# Mutations in a minibinder against an Asp23/Gls24 family protein

The surface covered by the binder comprised a β-strand with exposed backbone, a neighbouring helix and flanking loops. It belonged to an Asp23/Gls24 family envelope stress response protein from a Tissierellia bacterium.

Target sequence: MSIIKNYKHGIHVISEEVIEEIAYKAASECYGVVDLSPKSAGSVRSLLKMDPSNRGVKIEIVDNCVNVTLFLILRYGVKVSVVARNVMDNVKYKIEDLLDIPVESVNVSIEGVSTGE

Starting 75-residue minibinder: SNFYMSEEFIMMSILNLSEHAEEEGDEEAKEQVEMMIDDFKSENIPLSKDVIEFYYNKVKEAGDEEAAELFKQLL

Predicted starting complex, target first:
Amino acid sequence: MSIIKNYKHGIHVISEEVIEEIAYKAASECYGVVDLSPKSAGSVRSLLKMDPSNRGVKIEIVDNCVNVTLFLILRYGVKVSVVARNVMDNVKYKIEDLLDIPVESVNVSIEGVSTGE
Amino acid sequence: SNFYMSEEFIMMSILNLSEHAEEEGDEEAKEQVEMMIDDFKSENIPLSKDVIEFYYNKVKEAGDEEAAELFKQLL
């Protein structure tokens, strides 16, 4: 799925894959985020009918607005409320700054923890 | 612009991490679930009892007694 932006000198197409890549990198660089999970187990997803991409990012485009869902693996011991807020802020900022498209929501699901570096 | 951490995703995070901890025998993940519950309670994050009860009833109907106990801690 794509967002189409019209300019005086042409049309730009912003693909879901570009949005996904920006979201992935913006989340990955936040303190306390070890990785994003390409898989999620359990029945909770059926309640929300959400499937992550192969990089732990789900993009939905509605009326040229972006909704992002992130599936995170966090560093053990972090304060989840703080890390999640920082991730949400940074992902929204990066998408809007780099692509000039509005982000309606950024949602976070915690999939695991690691002592990874 | 509006920018929210959804009550549903908080509940989903607790479930997903708890399920992972049990399936993998991951004691760190298990401890993180308890810390997450304490974090969300201590930060006075607005988790409505109606949402907690909805997810509690759903997991109880599915026969997941361990998840039901986790959500009961939030009530």

All structures and changes in binding were computed, and none was tested by experiment. Each trial mutated the baseline, the best design so far. Target residues are identified as such, and all others belong to the binder.

## The central strand and its flanks

Trial 1 introduced F9L+E28D. F9, in helix 1, rested against target M50, T69, N107 and V108, and E28, in helix 2, against target Y76. Predicted binding was reduced, and no reliable pose emerged. The smaller side chains may have reached their partners poorly, although their effects were not separated.

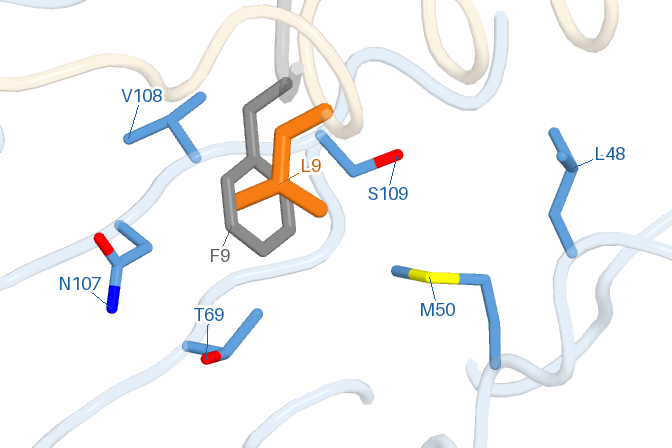
F9L is shown with the old side chain gray, the new one orange, and target L48, M50, T69 and N107–S109 blue. The close-ups each come from a single predicted structure, whose polar contacts are dashed; a bond that most other predictions lack is treated as absent in the text.

Trial 2 placed S1P+Y4L in the binder's N-terminal loop, where S1 had no steady contact and Y4 grazed target M88. Predicted binding was essentially unchanged, and the baseline stayed. P1 remained free and L4 only brushed target R85 and M88, suggesting that both positions were peripheral.

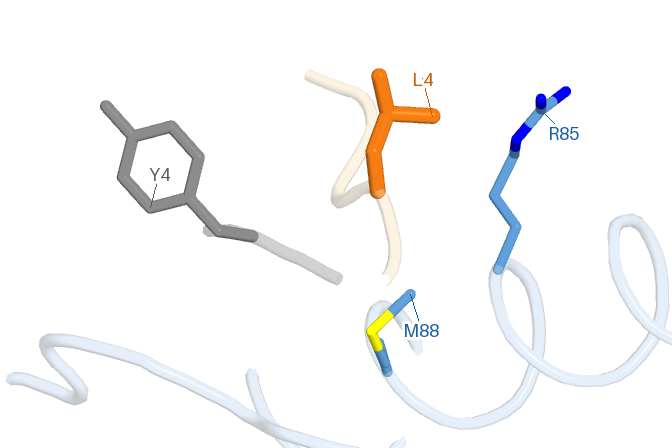
Y4L is shown near target R85 and M88, with the old binder overlaid on the new pose.

In trial 3, E28M+D39L altered helix 2. E28 touched target Y76, while D39 hydrogen-bonded to target S81 and the backbone of V80 and S81. The variant ranked lower and could not be placed with confidence. A leucine side chain cannot form those bonds, which may have contributed.

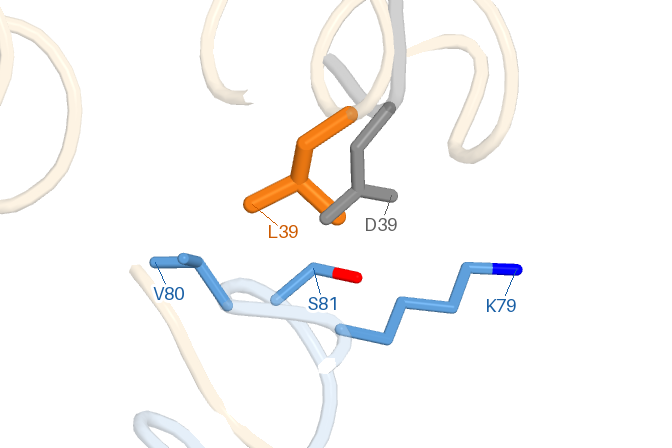
D39L is overlaid on the earlier pose beside target K79, V80 and S81.

Trial 4, F9P+L17R, replaced the ring lying over target N107 and V108 and the leucine against target G112 and V113. Computed binding went down, leaving the pose uncertain. Proline could have disturbed helix 1, and arginine may have suited a nonpolar contact poorly.

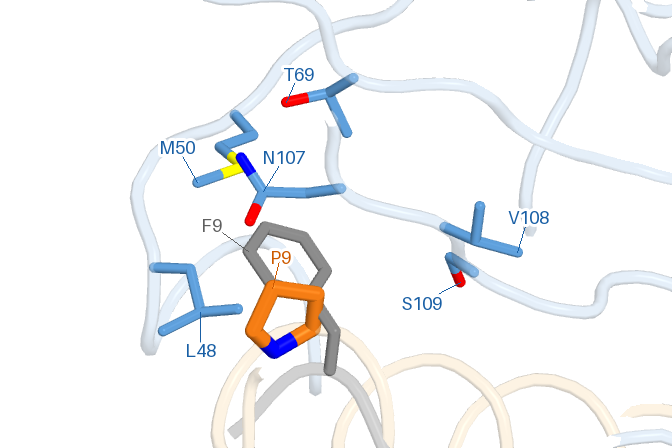
F9P is overlaid on the earlier pose among target L48, M50, T69 and N107–S109.

## Helix 1 and the target loops

Trial 5 made M12E+H20Q in helix 1. M12 had only skimmed target L48, F71 and S109, and H20 target E111. Predicted binding was greatly improved, and this became the baseline. E12 hydrogen-bonded to target S46 and the backbone of L47 and L48, and Q20 to the backbone of target V113. N16 also traded a bond to target S109 for one to the I110 backbone. Carboxylates and amides pair well with exposed backbone, which probably explained the joint gain.

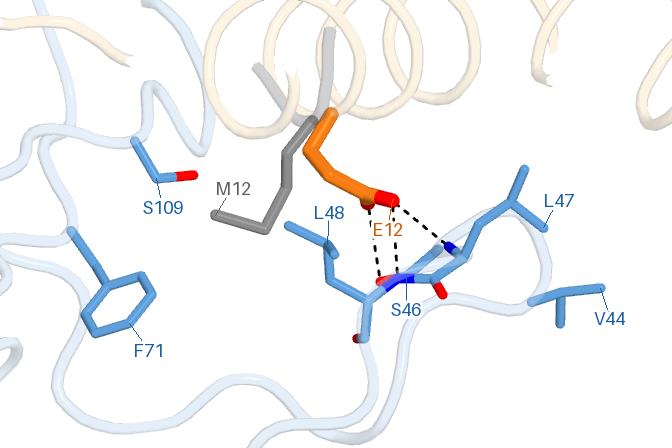
M12E is shown with target V44, S46–L48, F71 and S109.

Trial 6 combined L17D+Q20K+M35K. L17 lay against target I110, G112 and V113, Q20 bonded to the target V113 backbone, and M35 touched target Y76. Computed binding went down sharply, with no dependable pose. Placing charges at previously neutral contacts plausibly made it costlier to shed water.

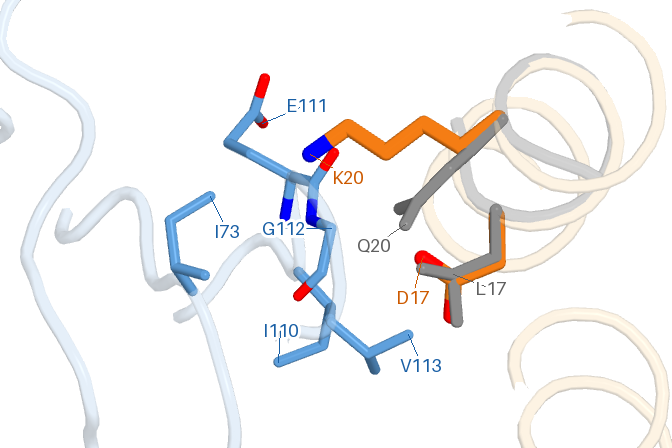
L17D+Q20K is overlaid on the earlier pose beside target I73 and I110–V113.

Trial 7 tested N16D+D39E+D64S. N16 bonded to target E111 and the I110 backbone, D39 to target V80 and S81, and loop residue D64 paired with target R45. The design ranked far lower. D16 formed salt bridges with target K39 and R45 but lost its backbone bond and sat near the like charge of target E111. E39 kept the hydrogen bonds of D39, whereas S64 lost contact, making positions 16 and 64 the likelier causes.

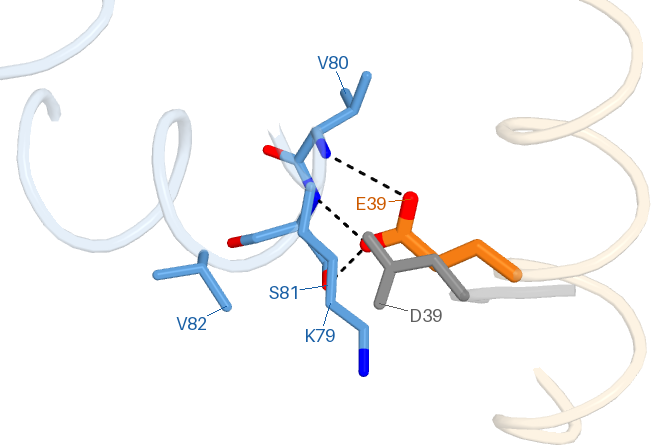
D39E is shown with target K79–V82.

In trial 8, M5K+S18D changed a loop methionine touching target A84 and V108 and a helix 1 serine bonded to target R45. Predicted binding was reduced. D18 gained a salt bridge to target R45, but K5 merely grazed target N107, so lost hydrophobic packing probably outweighed the new charge pair.

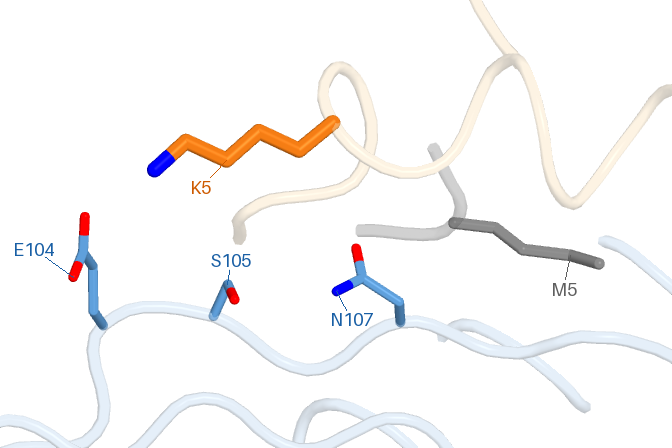
M5K is shown near target E104, S105 and N107, with the old binder overlaid on the new pose.

Trial 9 introduced N16Y+E22Y into helix 1, where N16 bonded to target I110 and E111 and E22 formed a salt bridge with target R45. Computed binding fell steeply, and the pose was unresolved. Bulky tyrosines presumably could not reproduce these polar contacts.

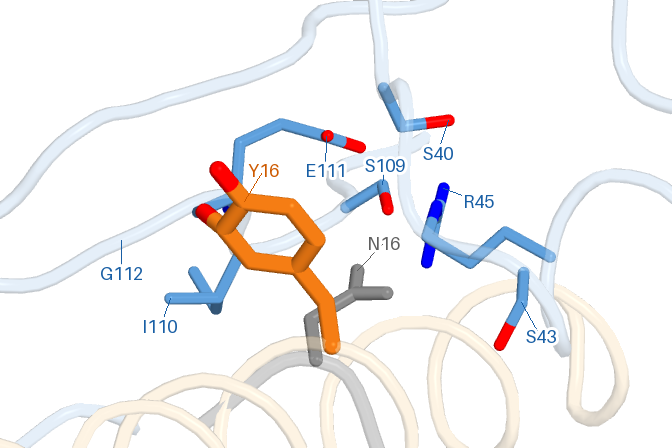
N16Y is shown with target S40, S43, R45 and S109–G112.

## The binder's N-terminal loop and helical faces

Trial 10 made M5W+A21G. M5 contacted target A84 and V108, while A21, in helix 1, had no steady partner. The variant ranked higher and was carried forward. W5 spread across target V80, A84, M88, V108 and I110 and hydrogen-bonded to the V108 backbone, and the binder's S6 backbone bonded to target N107. G21 stayed free, so better filling of the groove between target helix and strand was the likely explanation, though M5W was not tested alone.

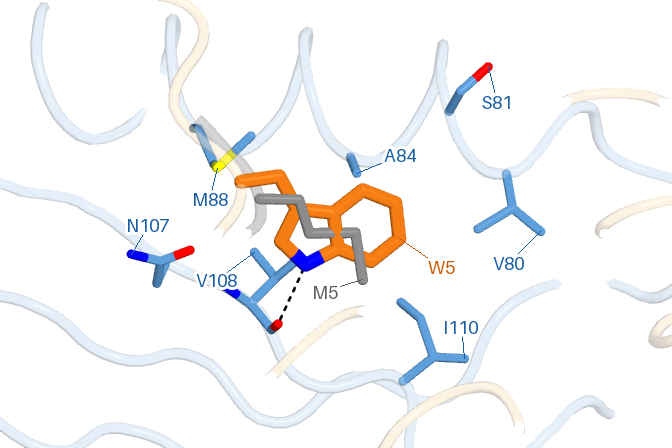
M5W is shown with target V80, S81, A84, M88, N107, V108 and I110.

Trial 11, E19W+E31M, replaced glutamates hydrogen-bonded to target S43 and Y76, respectively. Computed binding stayed about level, and neither mutation was kept. W19 leaned on target R45 and M31 on target Y76, suggesting that the hydrogen bonds were dispensable or offset by packing.

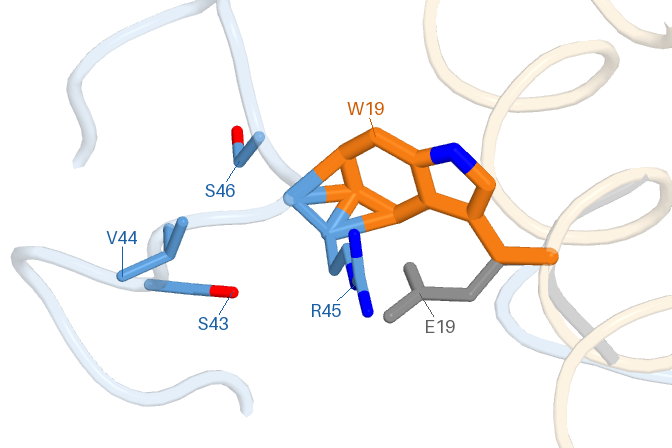
E19W is shown with target S43–S46.

Trial 12 tested S13E+E28F. S13, in helix 1, bonded to the backbone of target I110, and E28 touched target Y76 and T115. Predicted binding was greatly reduced, and no credible pose remained. Glutamate may have been too large for serine's place against the strand, although F28 could also have contributed.

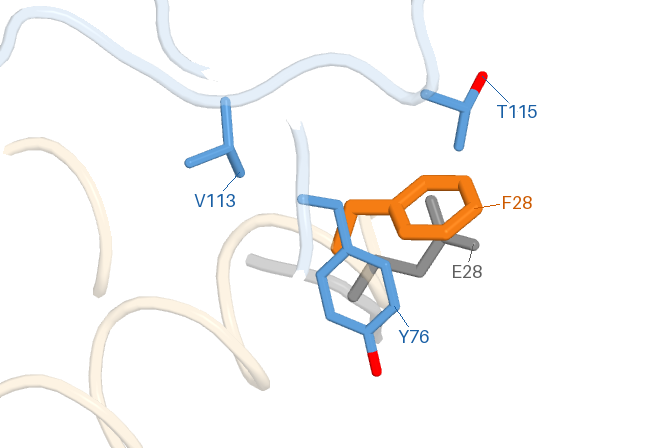
E28F is overlaid on the earlier pose beside target Y76, V113 and T115.

In trial 13, E12Q+E19Q+D39V neutralized acidic side chains. E12 had bonded to target S46–L48, E19 to target S43, and D39 to target K79 and S81. The design ranked far lower and lacked a reliable placement. Losing the backbone-binding carboxylates at positions 12 and 39 seemed the likelier cause, since E19 had been replaceable in trial 11.

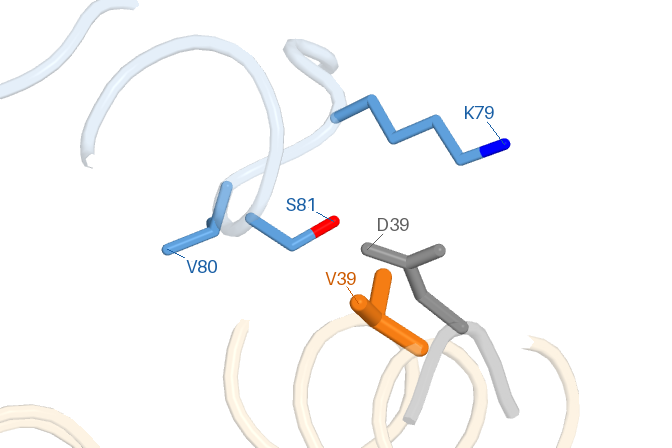
D39V is overlaid on the earlier pose beside target K79, V80 and S81.

Trial 14 combined Y4K+E7D+D26S. Y4 brushed target M88 and N107, while E7 in helix 1 and D26 in the following loop made no lasting contact. Computed binding went up, giving a new baseline. K4 only grazed the target, and D7 and S26 remained free. Nearby, F3 left target M88 for K92 and V103, and its backbone bonded to target R85. The mutated residues' own contacts did not explain the gain.

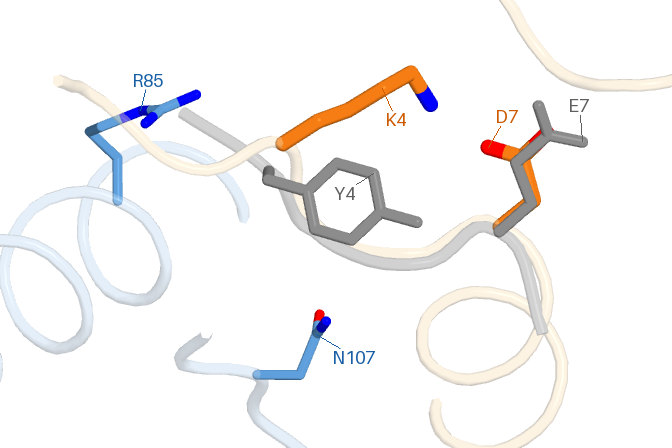
Y4K+E7D is shown with target R85 and N107.

## The loops around target R45 and Y76

Trial 15 introduced L15V+E28K, where L15 touched target R45 and E28 touched target Y76 and T115. Predicted binding was about unchanged, so the baseline stood. Both new residues kept those partners, suggesting that the sign of the charge at position 28 mattered little.

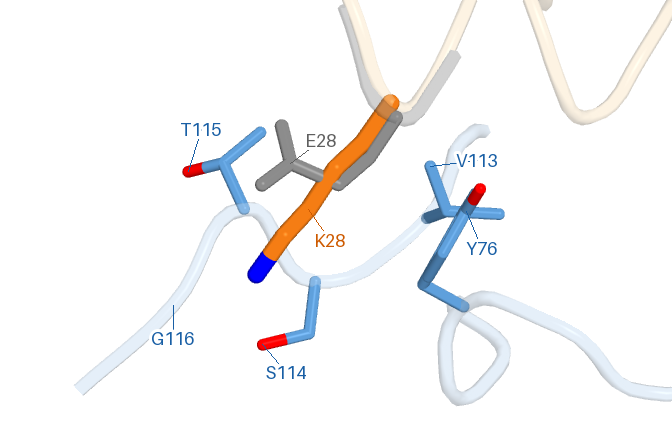
E28K is shown with target Y76 and V113–G116.

Trial 16 made E28I+F40Q in helix 2. E28 lay against target Y76 and T115, and F40 scarcely reached target S81. Computed binding dropped markedly, with no trustworthy pose. Branched isoleucine may have fitted poorly, or F40 may have supported the binder's fold, but the contacts did not settle this.

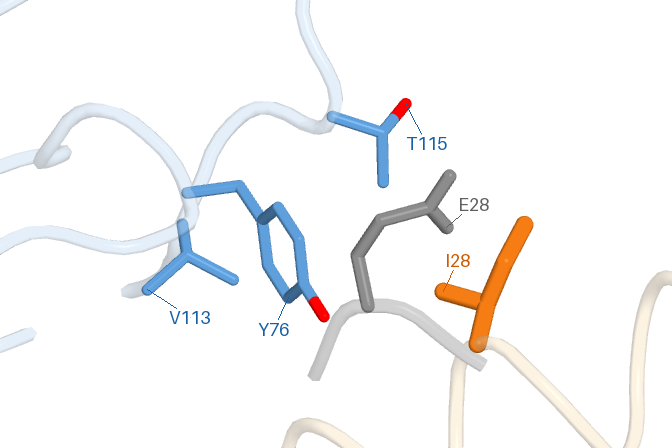
E28I is overlaid on the earlier pose beside target Y76, V113 and T115.

In trial 17, L15E+A29Y changed the leucine against target R45 and a helix 2 alanine that grazed target V113. The variant ranked lower. Y29 packed against target V113 and T115, but E15 only brushed target V44, and E12 lost its bond to the target L48 backbone. Loosening along that loop may have outweighed the added packing.

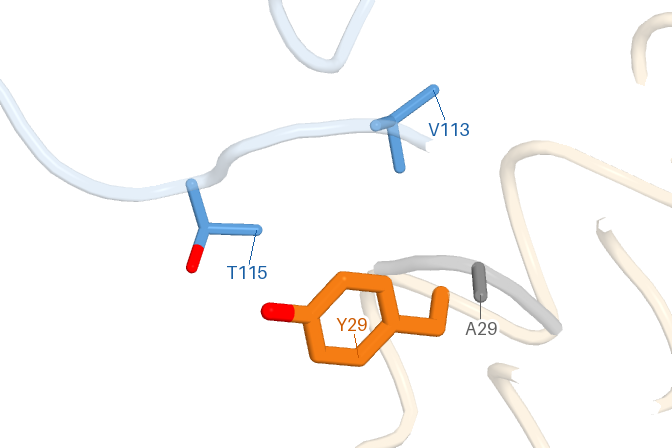
A29Y is shown with target V113 and T115.

## The groove between target helix and strand

Trial 18 tested F3S+W5L. F3 covered target K92 and V103–V106, and W5 occupied the groove. Predicted binding was greatly reduced. S3 touched only target M88, L5 reached only target A84 and M88, and the hydrogen bonds to target N107 and V108 disappeared. The smaller side chains probably left the groove underfilled.

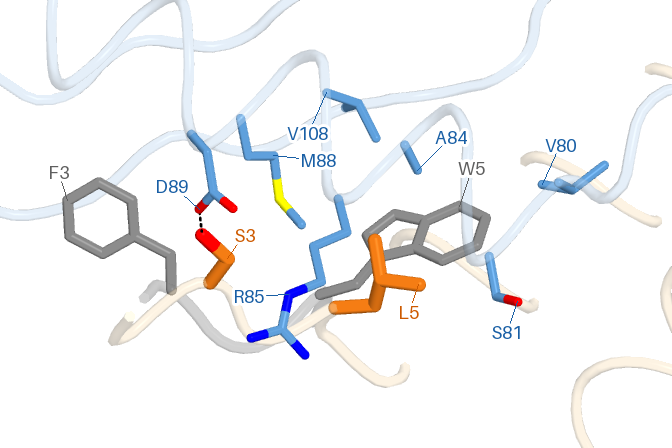
F3S+W5L is shown with target V80, S81, A84, R85, M88, D89 and V108.

Trial 19, W5T+L17I, replaced the same tryptophan and the leucine against target G112 and V113. The design ranked far lower, and its pose shifted. I17 retained those partners and added target I110, whereas T5 had no steady contact and F3 left target K92 and V103. Loss of the tryptophan anchor was the more plausible cause.

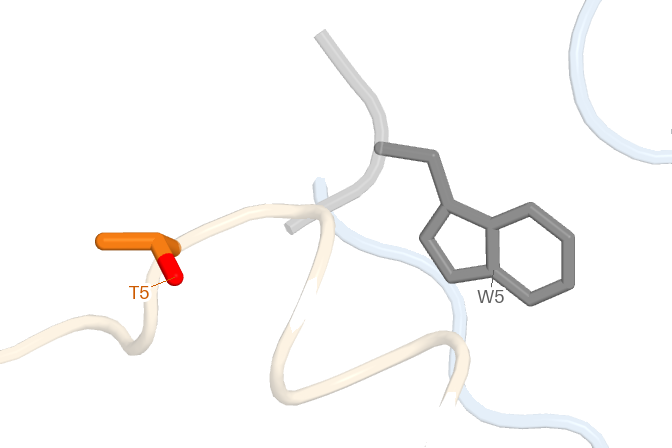
W5T is shown with the old binder overlaid on the new pose.

## The complete interface

The best design came from trial 14. It carried Y4K+M5W+E7D+M12E+H20Q+A21G+D26S and ranked far higher than the start, with a confidently predicted interface.

Final sequence: SNFKWSDEFIMESILNLSEQGEEEGSEEAKEQVEMMIDDFKSENIPLSKDVIEFYYNKVKEAGDEEAAELFKQLL

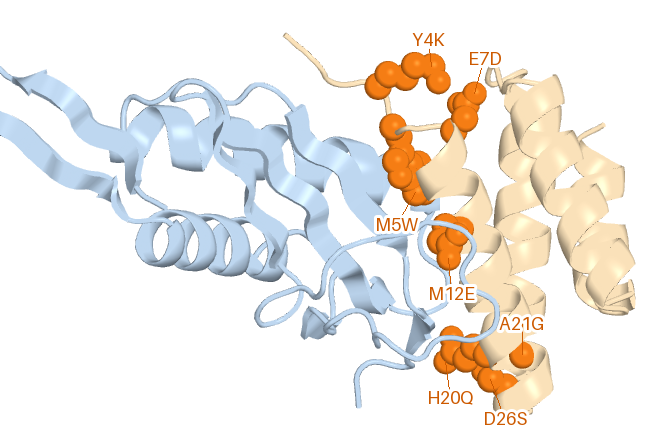
The final complex is shown with the target pale blue, the binder pale orange, and side chains that differ from the start as orange spheres.

The predictions favored aromatic anchors combined with hydrogen bonds to the target's backbone, although mutations were always tested in groups. Tryptophan suited position 5, between target A84, M88, V108 and I110, with phenylalanines at 3 and 9 alongside. In helix 1, they favored a carboxylate at 12 for target S46–L48, and a small serine at 13, amides at 16 and 20 and an aliphatic residue at 17 for target I110–V113. Acidic residues were best retained at 39, near target K79, and at 22 and 64, near target R45.

Positions 4, 19 and 31 appeared tolerant, and position 28 accepted a long, charged side chain of either sign. The predictions disfavored designs that shrank the aromatic anchors, put charges at 5, 13, 16 or 17, or replaced backbone-binding polar residues with hydrophobic ones.